Biochemist: An exposed tryptophan sits just ahead of the two active-site cysteines of our target, thioredoxin. The target sequence is: MSDLVIEANSDNFGKIIEQGISLVDFWAPWCGPCKMQVPILEELAAETRDEARILKVNVDEAEDVAMKYGIQAIPTLILFKDGREVRRFVGVQSGESLANAITAQS

The binder is a nanobody, numbered sequentially rather than by an antibody scheme, and it starts as: QVQLQESGGGLVQPGGSLRLSCAASGFIFSSYTMNWVRQAPGEGREWVSSISSDGDTTYYADSVKGRFTIARDNVKNTLYLLMDSLKSDDTAVYYCARDADEGGALYGDEDSWGQGTQVTVSS

Modelled complex:
């Protein structure tokens, strides 16, 4: 079901984002809007599997990563290219908006 | 300054009912989606339910669907959670939370939430 969305944590986050295009969803179990974002990301991952990696990071379990990027409200989605933050979205985003952002970096 | 005050918790037997309230002030209540979140002893916080700013759209976690009802009164600036068919697994502190200013997001800072109201379902 969600095998296309990569679960990232403090140990593997940096490696995954260092090359190519990665869209990272910062979320938590207490976040209702985050639940609404999940099916959007699953569909996006299937549509963009050759362009980008779609990651999720649980901010309660990876506090150091969340702190590094100044995550205050969730969901927050950050688009990385070759390890650099190139775009940031706060709140639930449509698949079309995210897909367009990914394509703009290709 | 956003202020949220939960009330209505208590001790109840399994199968019982409770109505939680959250009095809101310091912001335009009718402009924000509102949420209930709970935290059981020794566990992390868990989302329970959300209601759109006008009250027309409601969302529930699978664990409470069919048993809990979220409602709001935009005249009284009050959020409600009607809990029926309570189980021991529902024992938790219940918090209300407003969506972030950006909409469709929640702040993680617990100081932005209230002190909560305790619900205890004892067998």
């Amino acid at each position: 079901m969600s095998d296309l969305v990569i679960e990232a944590n403090s140990d593997n986050f940096g490696k995954i984002i260092e090359q190519g295009i990665s869209l990272v969803d910062f979320w938590a179990p207490w976040c209702g809007p985050c639940k609404m974002q999940v099916p959007i990301l699953e569909e996006l991952a299937a549509e963009t599997r050759d362009e980008a990696r779609i990651l999720k990071v649980n901010v309660d379990e990876a506090e150091d990563v969340a702190m590094k990027y100044g995550i205050q409200a969730i969901p927050t989605l950050i688009l990385f290219k070759d390890g650099r933050e190139v775009r940031r979205f706060v709140g639930v985003q449509s698949g079309e908006s995210l897909a367009n952002a990914i394509t703009a970096q290709s | 300054q956003v202020q949220l005050q939960e009330s209505g918790g208590g001790l109840v037997q399994p199968g019982g009912s409770l109505r939680l309230s959250c009095a809101a002030s310091g912001f335009i209540f009718s402009s924000y989606t509102m949420n209930w979140v709970r935290q059981a002893p020794g566990e992390g916080r868990e989302w329970v339910s959300s209601i759109s700013s006008d009250g027309d759209t409601t969302y529930y976690a699978d664990s409470v669907k069919g048993r809990f009802t979220i409602a709001r009164d935009n005249v009284k600036n009050t959020l409600y959670l009607l809990m029926d068919s309570l189980k021991s697994d529902d024992t938790a502190v219940y918090y209300c939370a407003r969506d972030a200013d950006e909409g469709g997001a929640l702040y993680g800072d617990e100081d932005s939430w209230g002190q909560g109201t305790q619900v205890t379902v004892s067998s």

Structural biologist: All the structures are computed, and every effect on binding is an estimate drawn from them, with no experimental test.

Biochemist: What happens in CDR3 with methionine in place of Ala105 and leucine in place of Tyr107?

Structural biologist: The variant ranks better and becomes the incumbent. The starting nanobody cannot be placed reliably, but now Met105 lies against target Trp30, Cys31 and Pro33, and Leu107 against target Trp30, Val59, Ile71, Gln72 and Ile74. Their backbones hydrogen-bond to those of target Ile74 and Gln72, respectively. Nonpolar side chains plausibly suit this greasy surface, though the pair shares the credit.

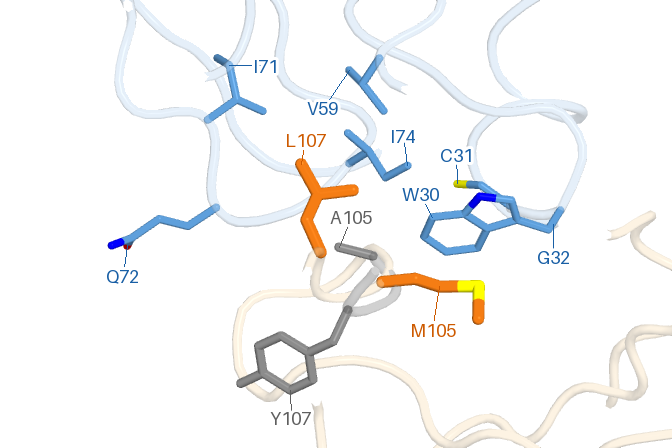
Methionine and leucine (orange) replace Ala105 and Tyr107 (gray, old binder overlaid on the new pose) near target Trp30, Cys31, Val59 and Ile74 (blue). Only one of the repeated predictions is pictured each time, with dashes for its possible hydrogen bonds; the description keeps to bonds found in a majority of the models.

Biochemist: And valine in place of both Asn35, in CDR1, and Met105?

Structural biologist: That ranks far worse. In the incumbent, Asn35 grazes target Pro33 and Met105 covers the active site, whereas the variant has no dependable binding mode. Either mutation could be responsible.

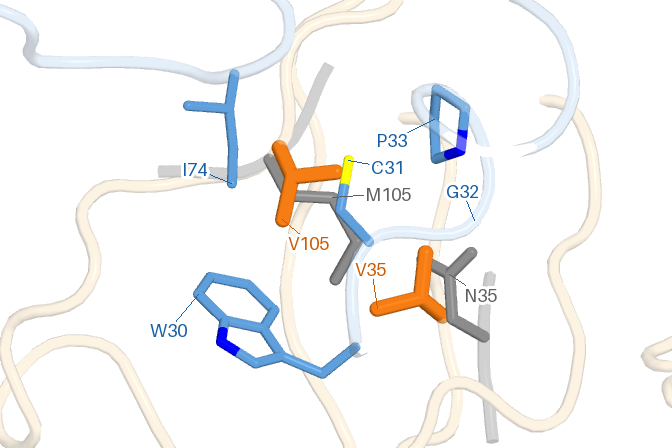
Valines replace Met105 and Asn35, with target Trp30, Cys31, Pro33 and Ile74.

Biochemist: What about arginine in place of Leu106, in CDR3?

Structural biologist: It brings a large predicted gain and is carried forward. Both side chains only brush target Trp30, Gln72 and Ala73, so the contacts don't explain it. Perhaps a charged residue suits a position with so little packing better than leucine does.

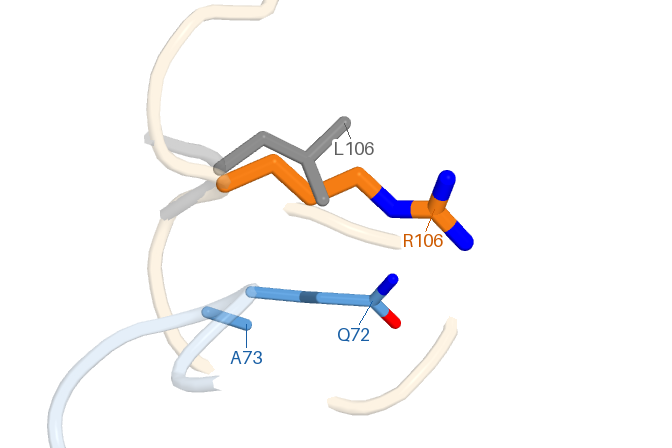
Arginine replaces Leu106 beside target Gln72 and Ala73.

Biochemist: Aspartate in place of Glu102, in the same loop?

Structural biologist: The ranking hardly moves, and Glu102 stays. Glutamate skims target Ala73 and Val90. The shorter aspartate keeps the charge and settles against Val90, while binder Asp99 meets target Pro33, but these closer contacts bring no evident advantage.

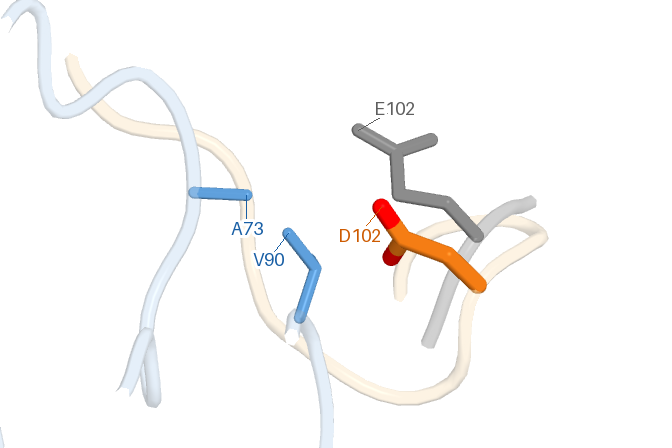
Aspartate replaces Glu102 near target Ala73 and Val90.

Biochemist: How does threonine in place of Tyr59, in CDR2, fare?

Structural biologist: It is predicted to bind worse. Tyrosine rests on target Met36, while threonine, probably too short, keeps no stable contact. Binder Glu102 gains packing against target Val90 without making up the difference.

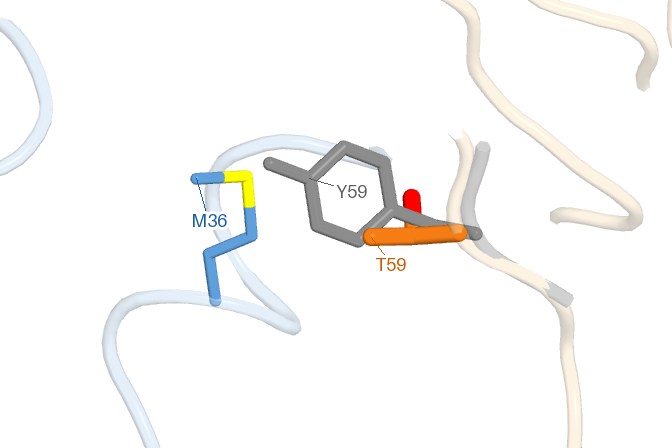
Threonine replaces Tyr59 near target Met36.

Biochemist: Aspartate in place of Ser50, in CDR2, with tyrosine in place of Leu107?

Structural biologist: The pair comes out far behind in the prediction. Tyrosine keeps the backbone bond to target Gln72, reaches target Ala66 and hydrogen-bonds to the backbone of target Val59, but stops packing against Gln72. Ser50 lightly touches target Gly32 and Met36, aspartate only Gly32, and binder Tyr59 loses its hold on Met36. A poorly accommodated charge may contribute, but the two effects can't be separated.

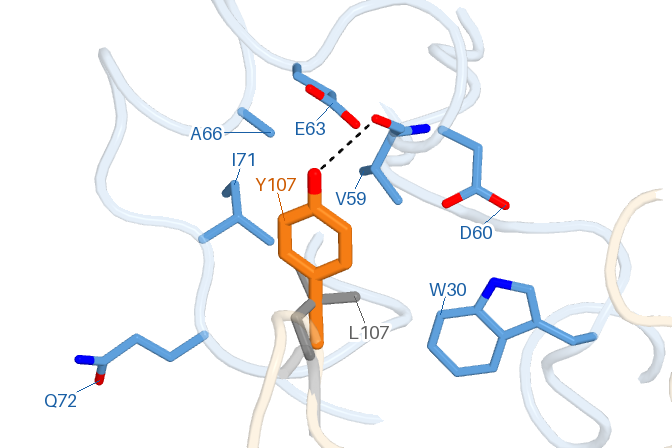
Tyrosine replaces Leu107 among target Trp30, Val59, Ala66 and Ile71.

Biochemist: Within CDR3, glutamine in place of Asp99 and isoleucine in place of Met105?

Structural biologist: The predicted loss is large. Asp99 lies at the edge of target Pro33 and Met105 presses against it, but with both replaced the nanobody finds no convincing placement. The lost charge, the branched side chain or both could matter.

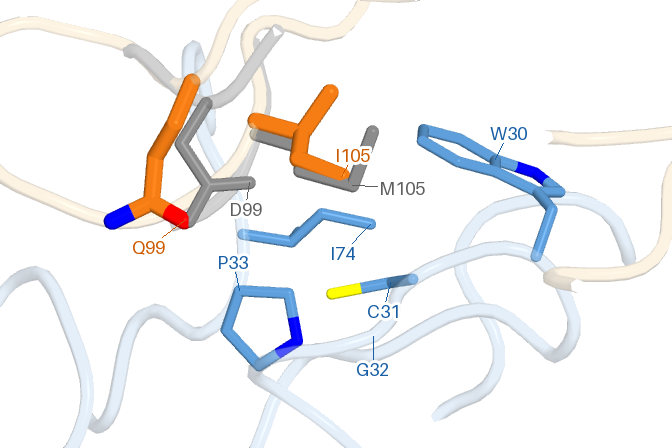
Isoleucine replaces Met105 and glutamine replaces Asp99, near target Trp30, Cys31 and Pro33.

Biochemist: And alanine in place of Met105, alone?

Structural biologist: This is predicted to impair binding severely. Alanine retains the backbone bond to target Ile74 and the contact with target Trp30, but gives up Cys31 and Pro33. That isolates methionine's contribution and suggests that its fit across the active site matters.

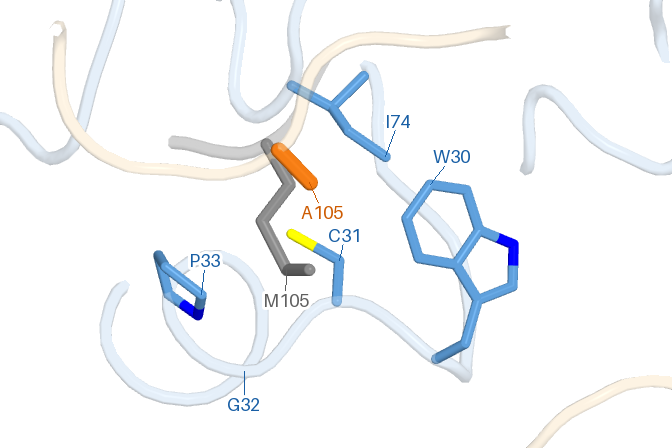
Alanine replaces Met105 beside target Trp30, Cys31, Pro33 and Ile74.

Biochemist: What does lysine in place of Ser50 do?

Structural biologist: It ranks far worse. Serine just reaches target Gly32 and Met36, and with lysine the modelled complex becomes uncertain. I suspect that a long, charged side chain fits badly so near these uncharged residues.

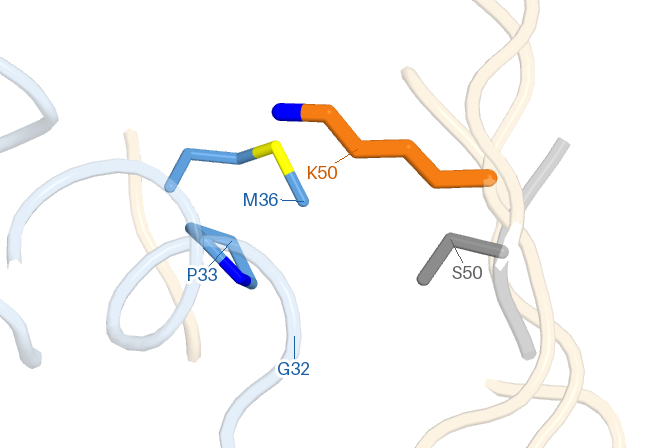
Lysine replaces Ser50 near target Gly32, Pro33 and Met36.

Biochemist: Histidine in place of Tyr59, plus glutamine in place of Arg106?

Structural biologist: The variant comes out behind in the prediction. Histidine still leans on target Met36, and glutamine trades arginine's glancing contacts for a hydrogen bond to the backbone of target Gln72. The contacts leave the loss unexplained, though the smaller ring or the missing charge might play a part.

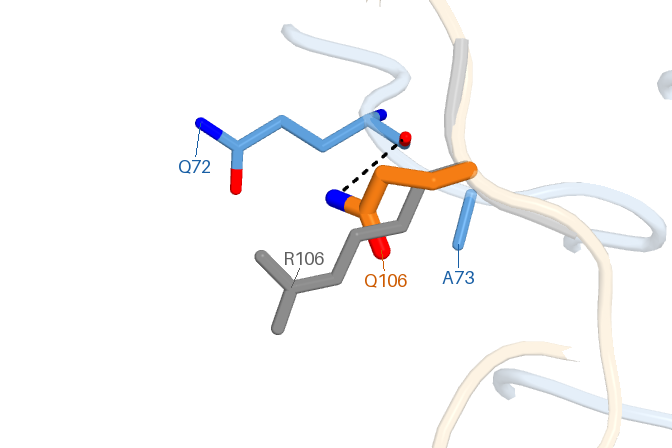
Glutamine replaces Arg106 beside target Gln72 and Ala73.

Biochemist: How about methionine in place of Tyr59 and tryptophan in place of Leu107?

Structural biologist: Together they are predicted to impair binding. Methionine maintains contact with target Met36. Tryptophan keeps the backbone bond to target Gln72, though not the packing there, spreads onto target Glu63, Ala66 and Met67, and hydrogen-bonds to target Asp60. A wider footprint need not mean a better fit, although either mutation may carry the cost.

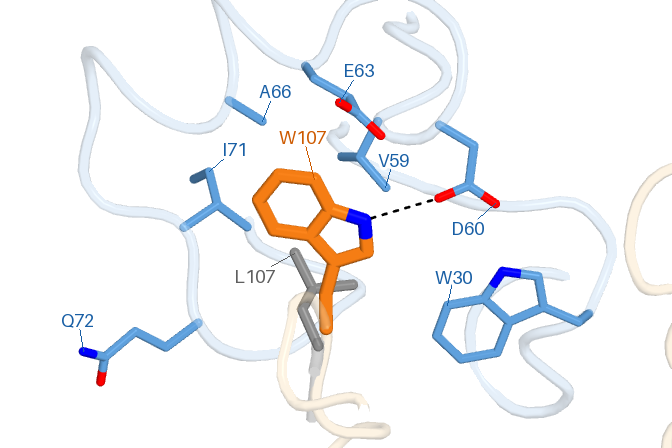
Tryptophan replaces Leu107 among target Trp30, Val59, Asp60, Glu63 and Ala66.

Biochemist: Threonine in place of Asn35, with phenylalanine in place of Gly103, in CDR3?

Structural biologist: The result is a large predicted loss. In the incumbent, Asn35 grazes target Gly32 and Pro33, and Gly103 just meets target Ala73, Val90 and Gly91. With both mutations, the nanobody's position on the target is unclear. A bulky ring may crowd the loop, or Asn35 may help to support it, and this variant can't distinguish the two.

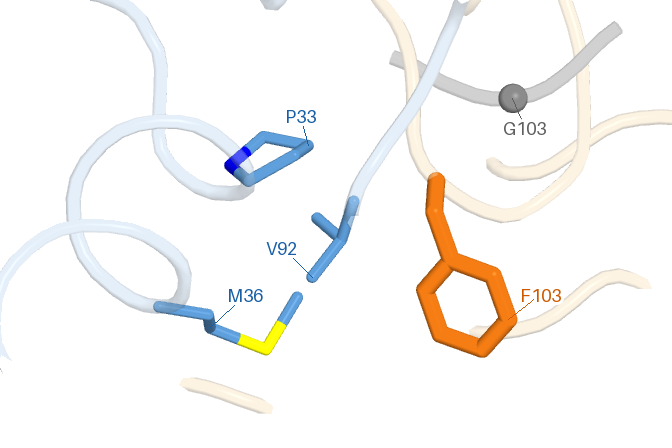
Phenylalanine replaces Gly103, with target Pro33, Met36 and Val92.

Biochemist: Serine in place of Gly104, in CDR3?

Structural biologist: It comes out far ahead in the prediction and becomes the incumbent. Like glycine, serine only skirts target Pro33, Ile74, Pro75 and Gly91, adding a light touch on Ala73. The clearer changes are nearby: binder Asp99 now rests on target Pro33, and binder Gly103 forms a backbone-to-backbone hydrogen bond with target Val92. Serine is less flexible than glycine, so it may steady the loop in a favorable shape.

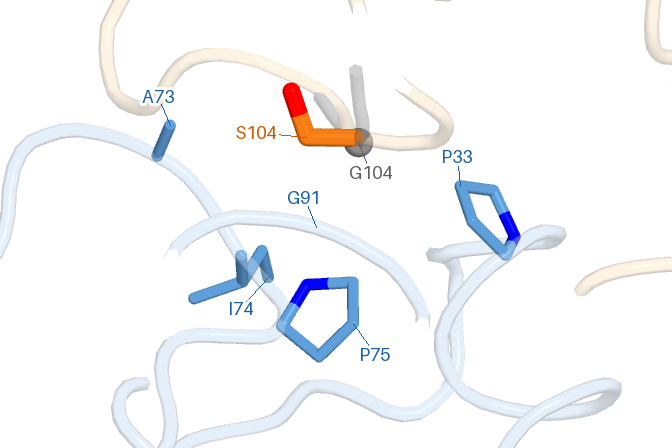
Serine replaces Gly104 near target Pro33, Ala73, Ile74, Pro75 and Gly91.

Biochemist: What about phenylalanine in place of Tyr59?

Structural biologist: Predicted binding is essentially unchanged, so tyrosine stays. Either ring lies against target Met36, which suggests that the ring supplies the contact and the hydroxyl adds little.

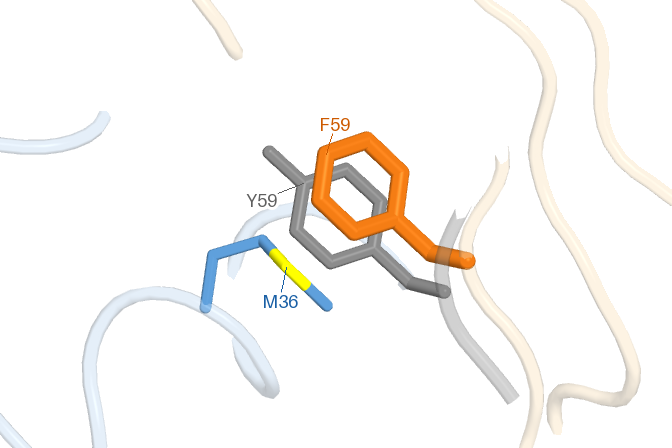
Phenylalanine replaces Tyr59 beside target Met36.

Biochemist: And alanine in place of Gly103, with isoleucine in place of Leu107?

Structural biologist: The variant ranks about level with the incumbent, and neither mutation is kept. Alanine preserves the backbone bond to target Val92 and adds packing against it. Isoleucine holds the backbone bond to target Gln72 and the contacts with target Val59, Ile71, Gln72 and Ile74, but loses Trp30. Both changes may be harmless, or a gain may offset a loss.

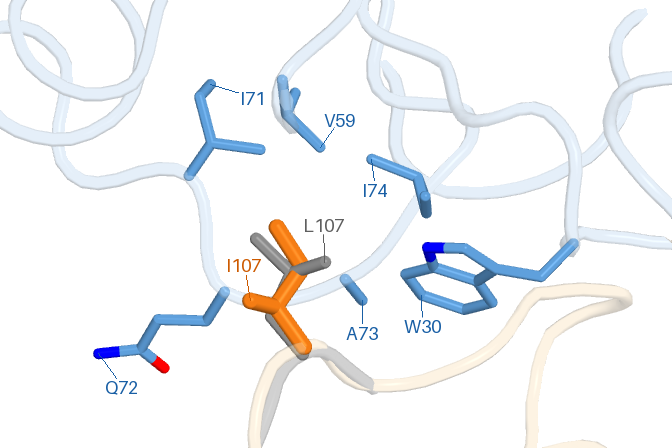
Isoleucine replaces Leu107 among target Trp30, Val59, Ile71, Gln72 and Ile74.

Biochemist: How does glutamate in place of Ser50 fare?

Structural biologist: It is predicted to bind worse. In this incumbent, serine brushes only target Gly32. Glutamate also approaches target Pro33 and Met36 without packing firmly on either. As with aspartate and lysine, a likely difficulty is a larger, charged side chain facing a surface that offers it no partner.

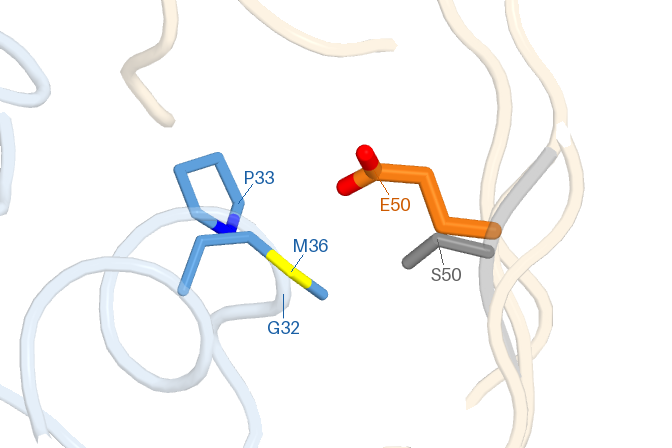
Glutamate replaces Ser50 near target Gly32, Pro33 and Met36.

Biochemist: And isoleucine in place of Met105, on its own?

Structural biologist: That ranks far worse. Isoleucine meets the same target residues, Trp30, Cys31 and Pro33, and keeps the backbone bond to target Ile74, so the contacts don't account for the drop. My inference is that shape matters: flexible methionine can lie along the active site, while isoleucine branches next to the backbone and may fit less comfortably.

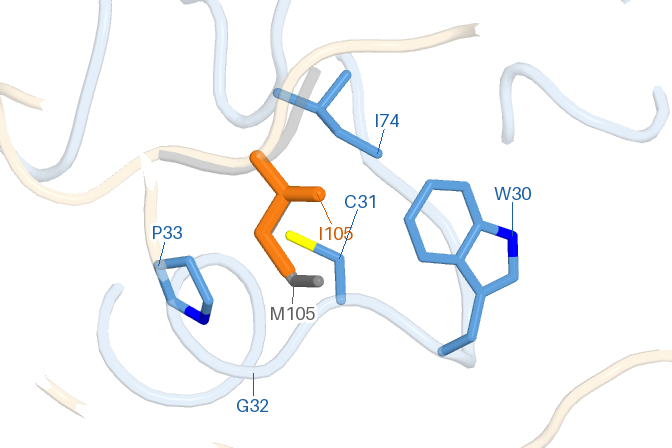
Isoleucine replaces Met105 beside target Trp30, Cys31, Pro33 and Ile74.

Biochemist: Which design is best overall?

Structural biologist: The one carrying Ser104, Met105, Arg106 and Leu107, four consecutive mutations in CDR3. It ranks far better than the start, and its interface is predicted with confidence. Its sequence is: QVQLQESGGGLVQPGGSLRLSCAASGFIFSSYTMNWVRQAPGEGREWVSSISSDGDTTYYADSVKGRFTIARDNVKNTLYLLMDSLKSDDTAVYYCARDADEGSMRLGDEDSWGQGTQVTVSS

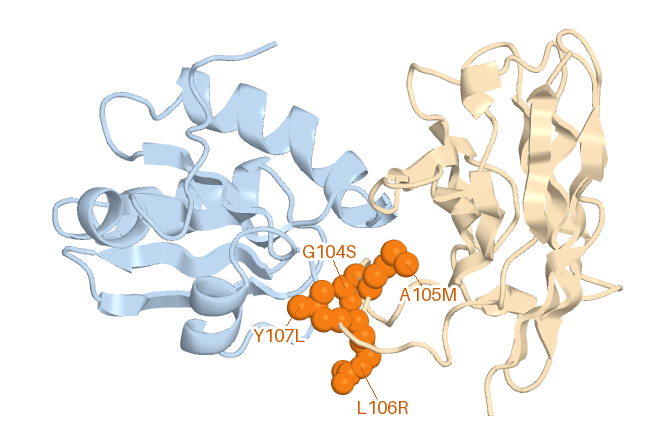
The final complex shows the target in pale blue and the binder in pale orange, with the side chains that differ from the start as orange spheres.

Biochemist: So what does this target want from a binder?

Structural biologist: The predictions favor a nonpolar cradle around target Trp30, built from binder Met105 and Leu107 and the framework residues Val37, Arg45, Trp47 and Trp113. Backbone hydrogen bonds line it up, joining binder Trp47, Gly103, Met105 and Leu107 to target Pro29, Val92, Ile74 and Gln72, respectively.

On the binder, they favor long, unbranched methionine at 105 and an aliphatic side chain of leucine's size at 107. Position 59 does best with tyrosine or phenylalanine against target Met36. Serine at 104 and arginine at 106 each bring a large predicted gain despite little direct contact, so residues beside the main anchors deserve attention too.

They argue against shortening or branching the side chain at 105, putting either charge at 50, and giving up the ring at 59. Large aromatics at 103 or 107 and replacements for Asn35 or Asp99 also look unpromising, but that is less certain, because each appears only alongside another mutation.